The target was a nucleotidyltransferase domain-containing protein from Actinomycetes, possibly represented here by just one domain.

Target sequence: MTDHAPTAALLDRFVTDIAPLVPLVSVWAHGSLAGGDYQPGRSDLDLIAVLPRPCTPEEEGRLAEVHGRLGAAIPLAAKLHCGYAAVTELDDPARSHLTWAHEEIIRRPITPVTRRELHDFG

Starting binder sequence: SRRRPARVNGVDVIAEISRDEDGRLVIDIRAPDGSERLVAEVRSIIRASPNRLLVITPEGLFILEFLN

In silico complex, binder last:
């Protein structure tokens, strides 16, 4: 048994809902979720969905709909932050990527911490 | 897949991720002395590092770290 059942349920639903919408290479955790100091309900759920290419406008709209539905149905989803980054964008700090955070889709640069974590995985 | 030394939520275990007879992905977690065993269906896996996985199951989230 784990202490993180609501988090597991949210993440399961999230991955299930986005997998048919975008060509998903992998999903990675970072921040406290990855480091082992995650506190349910207090810490952000920091994820990066790695794609083979950037999202199309149609894919962006469908992702916004999924995130909106999750936020309306599940209070914990307010803590969900997910970047959607193409493998080719991960090495370029001048580029930005689609990010869901704070109940909206925004574009922001991949952070140096995020790049280091992903590069360490080879 | 092989049974490997690991930690699950900070506890030393022997763990293996494999497929069962029906093709479903499962995680098998055992105490090192064989005294306890847990088997759960794996719904999905989120990577955190080369050796650390977040394993999502109907039983909850297991933070799994292989030790070698």
């Amino acid at each position: 048994m784990t202490d993180h059942a609501p988090t597991a349920a949210l993440l399961d639903r999230f991955v299930t809902d986005i997998a048919p919408l975008v060509p998903l290479v992998s999903v990675w955790a970072h921040g406290s979720l990855a480091g082992g100091d995650y506190q349910p309900g207090r810490s952000d759920l920091d994820l990066i969905a790695v794609l083979p290419r950037p999202c199309t406008p149609e894919e962006e709209g469908r992702l916004a709909e999924v995130h909106g539905r999750l936020g309306a149905a599940i209070p914990l989803a307010a803590k969900l932050h997910c970047g959607y980054a193409a493998v080719t964008e991960l090495d370029d700090p001048a580029r930005s990527h689609l990010t869901w955070a704070h109940e909206e889709i925004i574009r922001r640069p991949i952070t140096p911490v995020t790049r280091r974590e992903l590069h360490d995985f080879g | 897949s092989r049974r490997r030394p690991a930690r699950v939520n900070g506890v030393d275990v022997i763990a293996e991720i494999s497929r069962d007879e029906d093709g479903r992905l499962v995680i098998d977690i055992r105490a090192p002395d064989g005294s306890e065993r847990l088997v759960a269906e794996v719904r999905s896996i989120i990577r955190a590092s080369p050796n650390r996985l977040l394993v999502i199951t109907p039983e909850g989230l297991f933070i799994l770290e292989f030790l070698n």

All structures were computed rather than measured, as was every judgment that a substitution strengthened, weakened or preserved binding.

## Mutant 1: position 48

For the mutant with leucine in place of the binder's Ala48, predicted binding to the target deteriorated. Ala48 sat on the binder's fifth strand, with its methyl group against Ala34 in a target helix. With leucine there, the complex could not be modeled reliably, so the new contacts were unknown. One plausible reading was that a space suited to a methyl group could not take a branched side chain. The starting design remained the baseline, the design that each new mutant was built on and compared with.

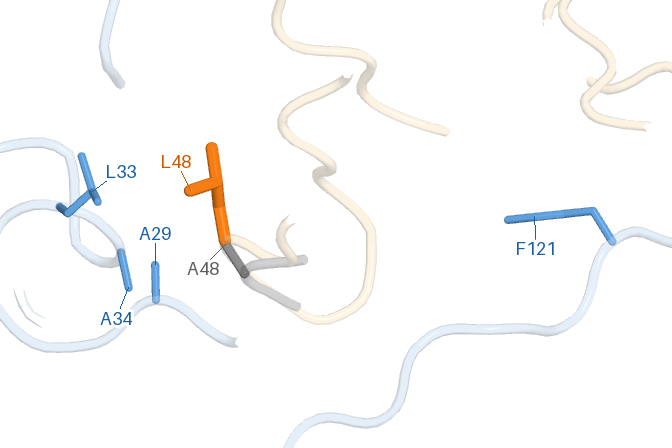
Leucine in place of binder Ala48, near target Ala29, Leu33, Ala34 and Phe121, with the old side chain gray, the new one orange and the target's residues blue. Dashes in these pictures mark polar contacts in a single prediction; the discussion ignores those that don't recur across predictions.

## Mutant 2: position 46

Looking at leucine in place of the binder's Ile46, the computed verdict on binding was unfavorable. Ile46, on the same strand, lay in a hydrophobic patch formed by the target's Leu11, Val27, Trp28, Ala29 and Leu47. The mutant gave no trustworthy binding geometry. Leucine has the same size as isoleucine but branches one carbon farther from the backbone, so the patch may have been sensitive to shape as well as hydrophobicity. Ile46 stayed.

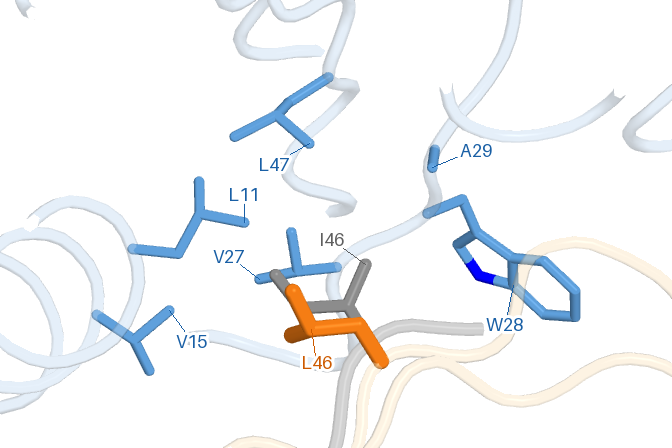
Leucine in place of binder Ile46, laid onto the earlier design's pose, with target Leu11, Val27, Trp28, Ala29 and Leu47.

## Mutant 3: position 44

Put simply, histidine in place of the binder's Ser44 was predicted to make it stick to the target much more tightly. The short serine, also on the fifth strand, had only grazed Asp12 and Val15 of a target helix. Histidine rested against both of these and Thr16, and it formed hydrogen bonds to Asp12, including its backbone, and to Thr16. Elsewhere, binder Arg43 gained a hydrogen bond to target Thr16, while binder Ser49 lost contact with target Phe121.

An imidazole ring offers both a flat surface and nitrogens for hydrogen bonding, which probably suited this partly polar face of the helix. The mutant became the baseline.

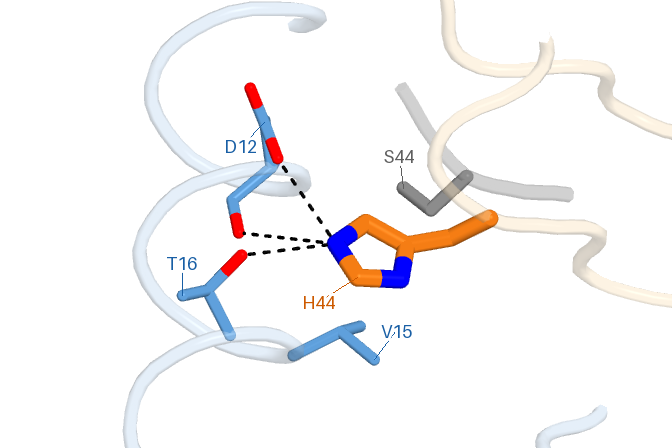
Histidine in place of binder Ser44, with target Asp12, Val15 and Thr16.

## Mutant 4: position 63

When methionine in place of the binder's Ile63 was modeled, the complex with the target was stabilized. Isoleucine, on the seventh strand, had leaned on target Thr2. Methionine instead brushed against target Leu33, Ala34 and Gly36, and the hydrogen bond from binder Arg43 to target Thr16 disappeared. A longer, unbranched side chain may have settled more easily toward Ala34, but such light contacts did not clearly account for the gain. Met63 was carried forward.

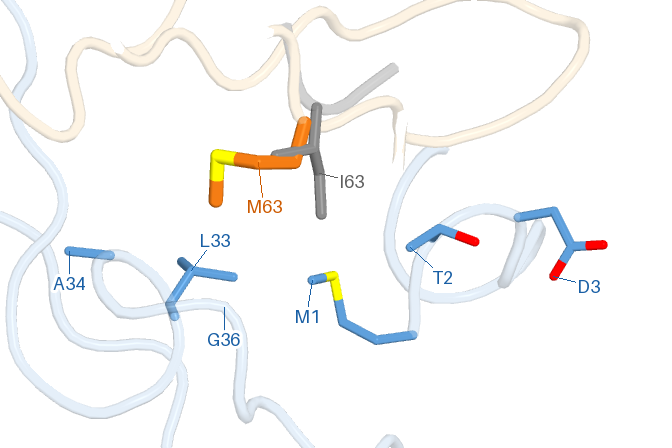
Methionine in place of binder Ile63, with target Thr2, Leu33, Ala34 and Gly36.

## Mutant 5: position 61

After histidine was put in place of the binder's Leu61, the design was expected to bind more loosely. Leucine, on the seventh strand, had touched target Ala8, whereas histidine reached His4 and Thr7 as well. Touching more of the target was therefore no guarantee of a better result. The polar ring may have given up favorable interactions with water without finding a hydrogen-bond partner on the target. The baseline kept leucine.

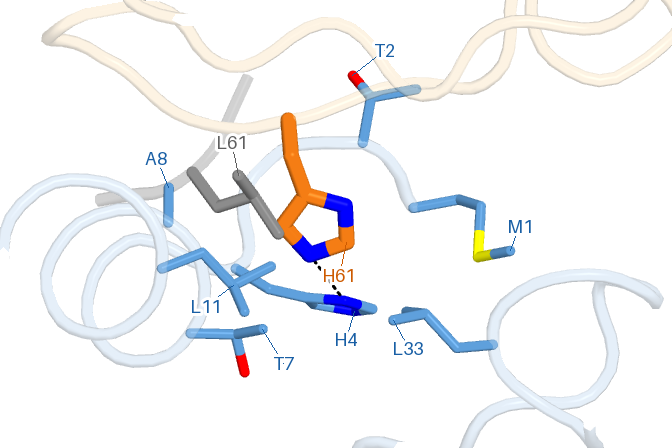
Histidine in place of binder Leu61, with target His4, Thr7, Ala8 and Leu11.

## Mutant 6: position 45

For the mutant with leucine in place of the binder's Ile45, predicted binding improved. Both side chains made only glancing contact with target Val27, so nothing at the position itself explained the result. Neighboring residues in a strand point to opposite faces, and with His44 and Ile46 facing the target, residue 45 presumably faced away. Binder Leu61 did gain a contact with target Thr7, which hinted at an indirect adjustment of the fit. Leu45 joined the baseline.

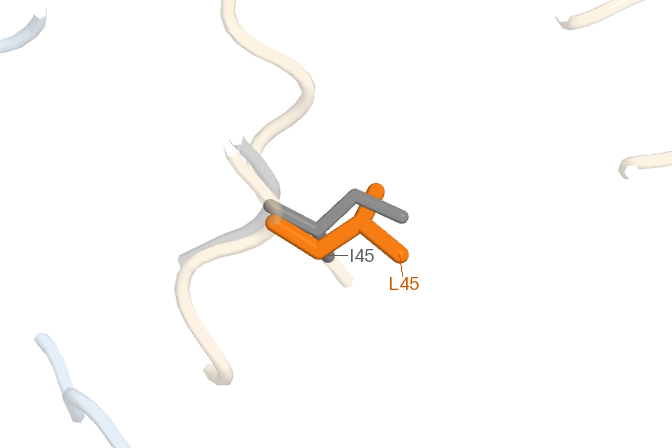
Leucine in place of binder Ile45, with no target residue close enough to be drawn.

## Mutant 7: position 61

Looking at methionine in place of the binder's Leu61, the predicted effect on binding was favorable. In the current baseline, Leu61 made a backbone-to-backbone hydrogen bond with target Asp3 and lay against His4, Thr7 and Ala8. Methionine preserved all of this and extended to target Tyr38. The target's N-terminus also became more engaged, as binder Ile29 and Arg37 met Met1 and binder Phe62 met Thr2.

Together with the histidine mutant, this suggested that the site preferred a nonpolar side chain with reach and flexibility. Methionine has both, and its sulfur often sits well beside aromatic rings. Met61 was retained.

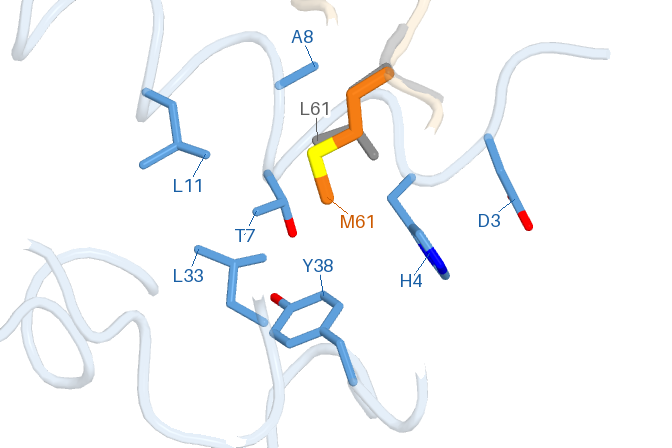
Methionine in place of binder Leu61, with target Asp3, His4, Thr7, Ala8 and Tyr38.

## Mutant 8: position 9

Put simply, leucine in place of the binder's Asn9 made it stick less tightly in the prediction. This loop position only skimmed target Met1 with either side chain, and the mutant lost the contact between binder Arg37 and Met1. Leucine thus found no new hydrophobic packing, and it may have suited the loop less well than a polar residue did. The baseline kept Asn9.

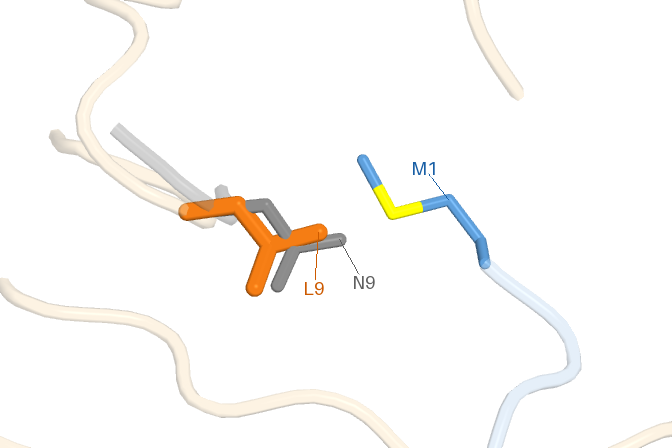
Leucine in place of binder Asn9, with target Met1.

## Mutant 9: position 62

When methionine in place of the binder's Phe62 was modeled, the stability of the complex was essentially unaffected. Both side chains, on the seventh strand, rested on target Thr2, so that contact apparently did not require an aromatic ring. A new hydrogen bond from binder Asn9 to the backbone of target Met1 brought no clear benefit. Phe62 remained.

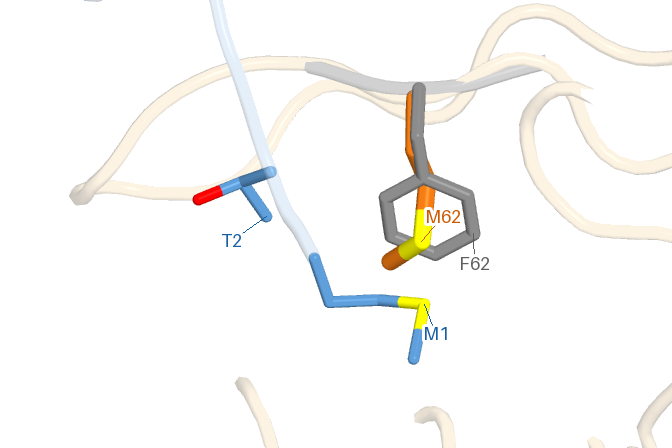
Methionine in place of binder Phe62, with target Met1 and Thr2.

## Mutant 10: position 9

After glutamine was put in place of the binder's Asn9, the design was predicted to bind about as before. Glutamine keeps the amide group and adds one methylene, and it stayed just as marginally in touch with target Met1. Since glutamine was tolerated where leucine was not, polarity seemed to matter more here than exact length. The substitution was not carried forward.

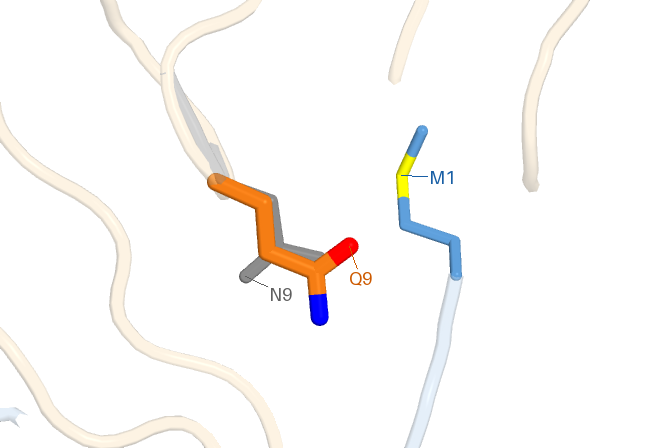
Glutamine in place of binder Asn9, with target Met1.

## Mutant 11: position 48

For the mutant with tyrosine in place of the binder's Ala48, predicted binding deteriorated sharply. Tyrosine still touched target Ala34, and binder Ile46 picked up a contact with target Leu11 that the baseline by then lacked. However, binder Arg52 lost its hydrogen bond to the backbone of Ala34. The bulky ring probably crowded this part of the interface, in keeping with the earlier result for leucine. Alanine stayed.

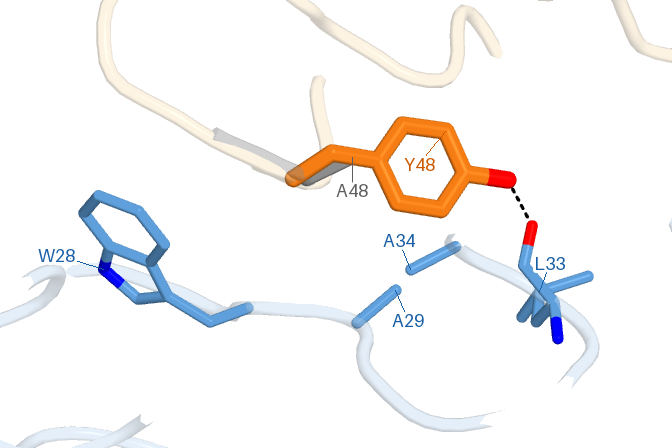
Tyrosine in place of binder Ala48, with target Trp28, Ala29, Leu33 and Ala34.

## Mutant 12: position 46

Looking at arginine in place of the binder's Ile46, the computed verdict was strongly unfavorable. The baseline's isoleucine nestled against target Val27, Trp28, Ala29 and Leu47, while the arginine mutant could not be placed on the target with any certainty. Burying a charged guanidinium group among nonpolar side chains is costly, which offered a likely explanation. With leucine also having fared worse, the patch appeared selective for both shape and chemistry. Ile46 was kept.

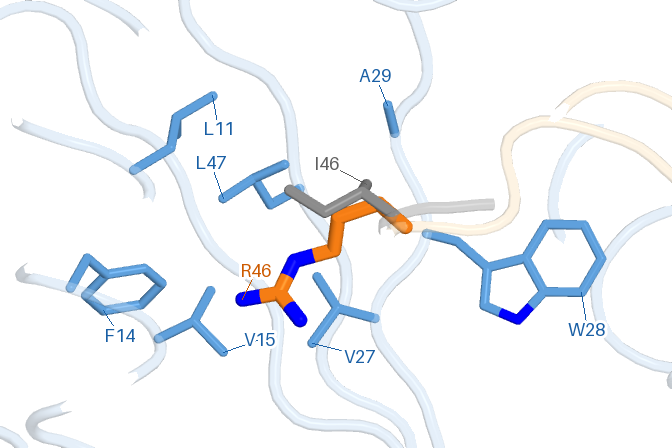
Arginine in place of binder Ile46, laid onto the earlier design's pose, with target Phe14, Val27, Trp28, Ala29 and Leu47.

## Mutant 13: position 47

Put simply, leucine in place of the binder's Arg47 left it sticking to the target much as before, according to the prediction. Arg47 formed backbone-to-backbone hydrogen bonds with target Val27 and Ala29, pairing the binder's fifth strand with a target strand, and it lay against Trp28. Leucine did the same, although binder Ile29 lost touch with target Met1. Main-chain hydrogen bonds can be supplied by many different residues, which probably explained why the charge was dispensable. The baseline was unchanged.

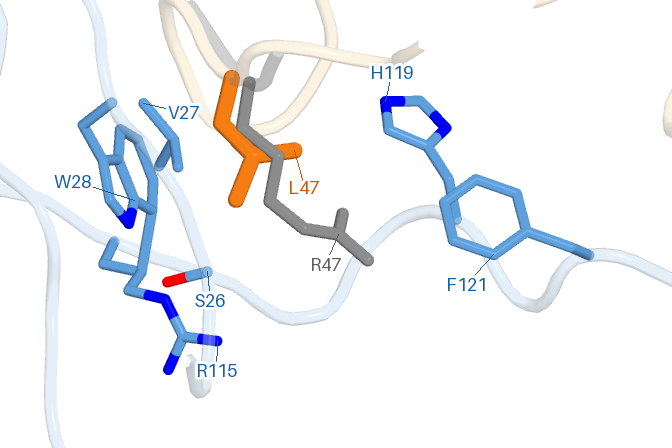
Leucine in place of binder Arg47, with target Ser26, Val27, Trp28 and Phe121.

## Mutant 14: position 48

When tryptophan in place of the binder's Ala48 was modeled, the complex was severely destabilized. Alanine had fitted against target Ala34, but no dependable arrangement of the two proteins emerged with tryptophan. Leucine, tyrosine and tryptophan had each done worse than alanine, the aromatic residues by a wide margin, so lack of room was the simplest inference. Ala48 again stayed.

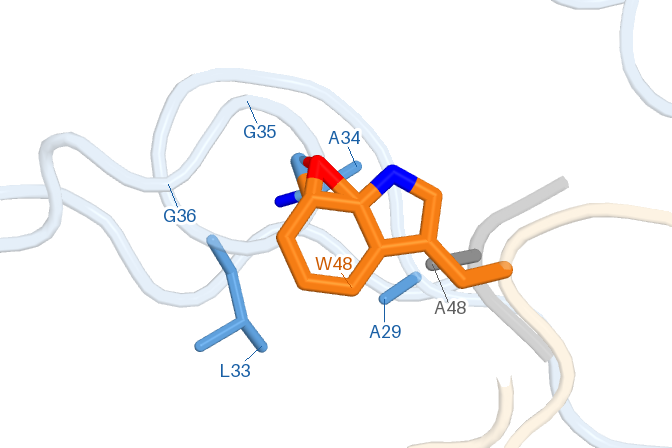
Tryptophan in place of binder Ala48, with target Ala29, Leu33, Ala34, Gly35 and Gly36.

## Mutant 15: position 47

After glutamine was put in place of the binder's Arg47, the design was expected to bind much as it had. The backbone hydrogen bonds to target Val27 and Ala29 survived, as did the contact with Trp28, while binder Ile29 again slipped off target Met1. Charged, nonpolar and neutral polar side chains had now performed alike, supporting the idea that this position worked mainly through its backbone. Arginine remained in the baseline.

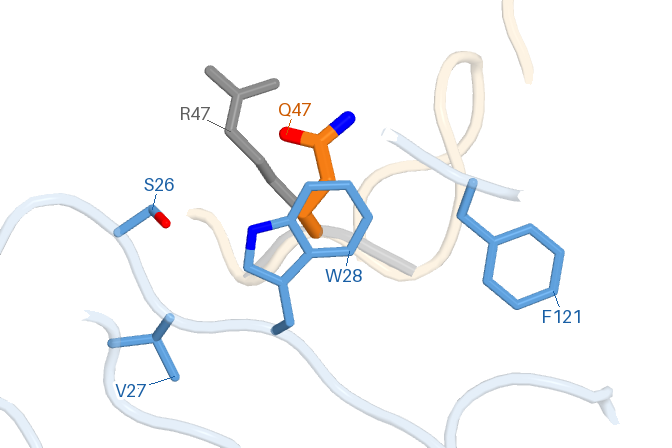
Glutamine in place of binder Arg47, with target Ser26, Val27, Trp28 and Phe121.

## Mutant 16: position 50

For the mutant with alanine in place of the binder's Pro50, predicted binding persisted roughly unchanged. Proline, in the loop after the fifth strand, had faint contact with target Asp120, and alanine had similarly faint contact with Glu117. Neither engaged the target much, and the rigidity of proline's ring did not seem necessary. The substitution was not adopted.

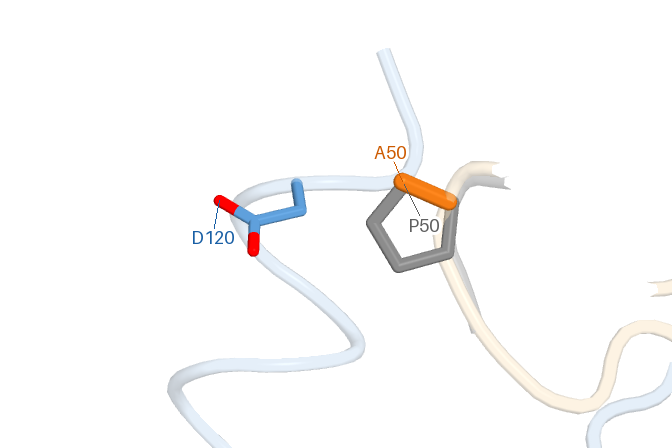
Alanine in place of binder Pro50, with target Asp120.

## Mutant 17: position 50

Looking at glutamate in place of the binder's Pro50, the computed verdict was neutral. The light touch on target Asp120 vanished, and glutamate made no consistent contact with the target. A negative charge near the target's Glu117 and Asp120 might have been repulsive, but at the rim of the interface the side chain could presumably remain in water. Pro50 stayed.

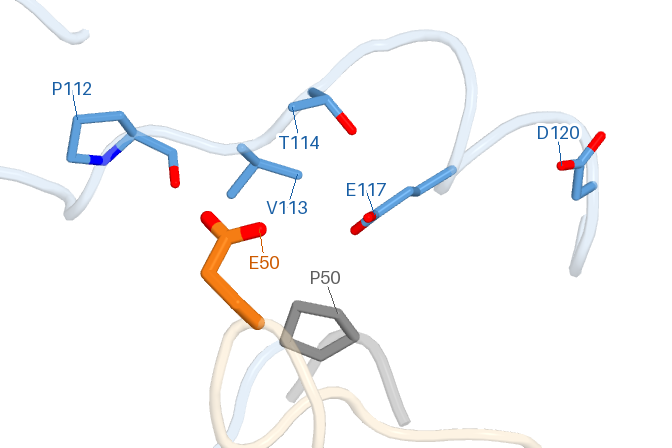
Glutamate in place of binder Pro50, with target Thr114, Glu117 and Asp120.

## Mutant 18: position 60

Put simply, lysine in place of the binder's Gly60 was predicted to loosen its hold on the target. Glycine, on the seventh strand, had lightly touched target Thr2, Asp3, Ala5 and Ala8. Lysine lay against Asp3 but formed no salt bridge with it. Binder Val8, Ile29 and Arg37 all lost contact with target Met1, while binder Leu54 gained it and binder Arg43 made a hydrogen bond to target Thr16. Adding a long side chain where there had been none probably displaced the target's N-terminal segment. Glycine was kept.

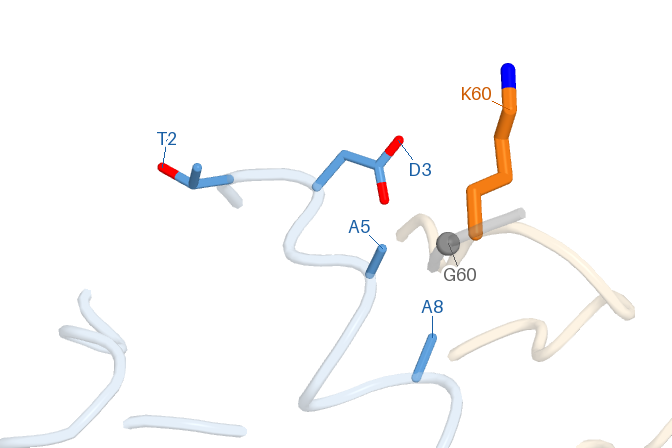
Lysine in place of binder Gly60, with target Thr2, Asp3, Ala5 and Ala8.

## The resulting design

The best design overall was mutant 7, which carried histidine in place of Ser44, leucine in place of Ile45, methionine in place of Leu61 and methionine in place of Ile63. Its predicted binding was far better than that of the starting design, and its interface was modeled with confidence.

Final binder sequence: SRRRPARVNGVDVIAEISRDEDGRLVIDIRAPDGSERLVAEVRHLIRASPNRLLVITPEGMFMLEFLN

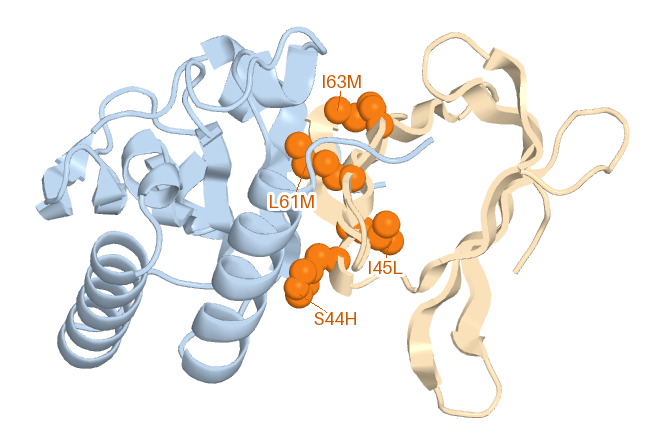
The whole final complex, with the target pale blue, the binder pale orange and the side chains that differ from the start shown as orange spheres.

## What the predictions favored

The predictions favored a binder whose fifth strand paired with the target's backbone at Val27 and Ala29. Binder position 47 supplied that pairing with arginine, leucine or glutamine, but its neighbors were demanding. Position 46 favored isoleucine in the hydrophobic patch around target Val27, Trp28, Ala29 and Leu47, and position 48 favored the small alanine against target Ala34.

The largest predicted gain came from histidine at binder position 44, which combined packing and hydrogen bonding at target Asp12, Val15 and Thr16. Methionine was favored at position 61, reaching from the target's N-terminal segment to Tyr38, and at position 63, which rested on target Ala34 in the final model. Leucine at position 45 helped for less obvious reasons. Binder Arg43 made a salt bridge to target Asp12, Arg52 bonded to the backbone of target Ala34, and Leu54 and Ile56 added nonpolar contacts, though none of these binder residues was tested by substitution.

Binder positions 50 and 62 tolerated the alternatives tried, and position 9 accepted either amide side chain. The predictions argued against bulk at position 48, a charge or even a leucine at 46, histidine at 61, lysine in place of the glycine at 60, and leucine in the loop at 9.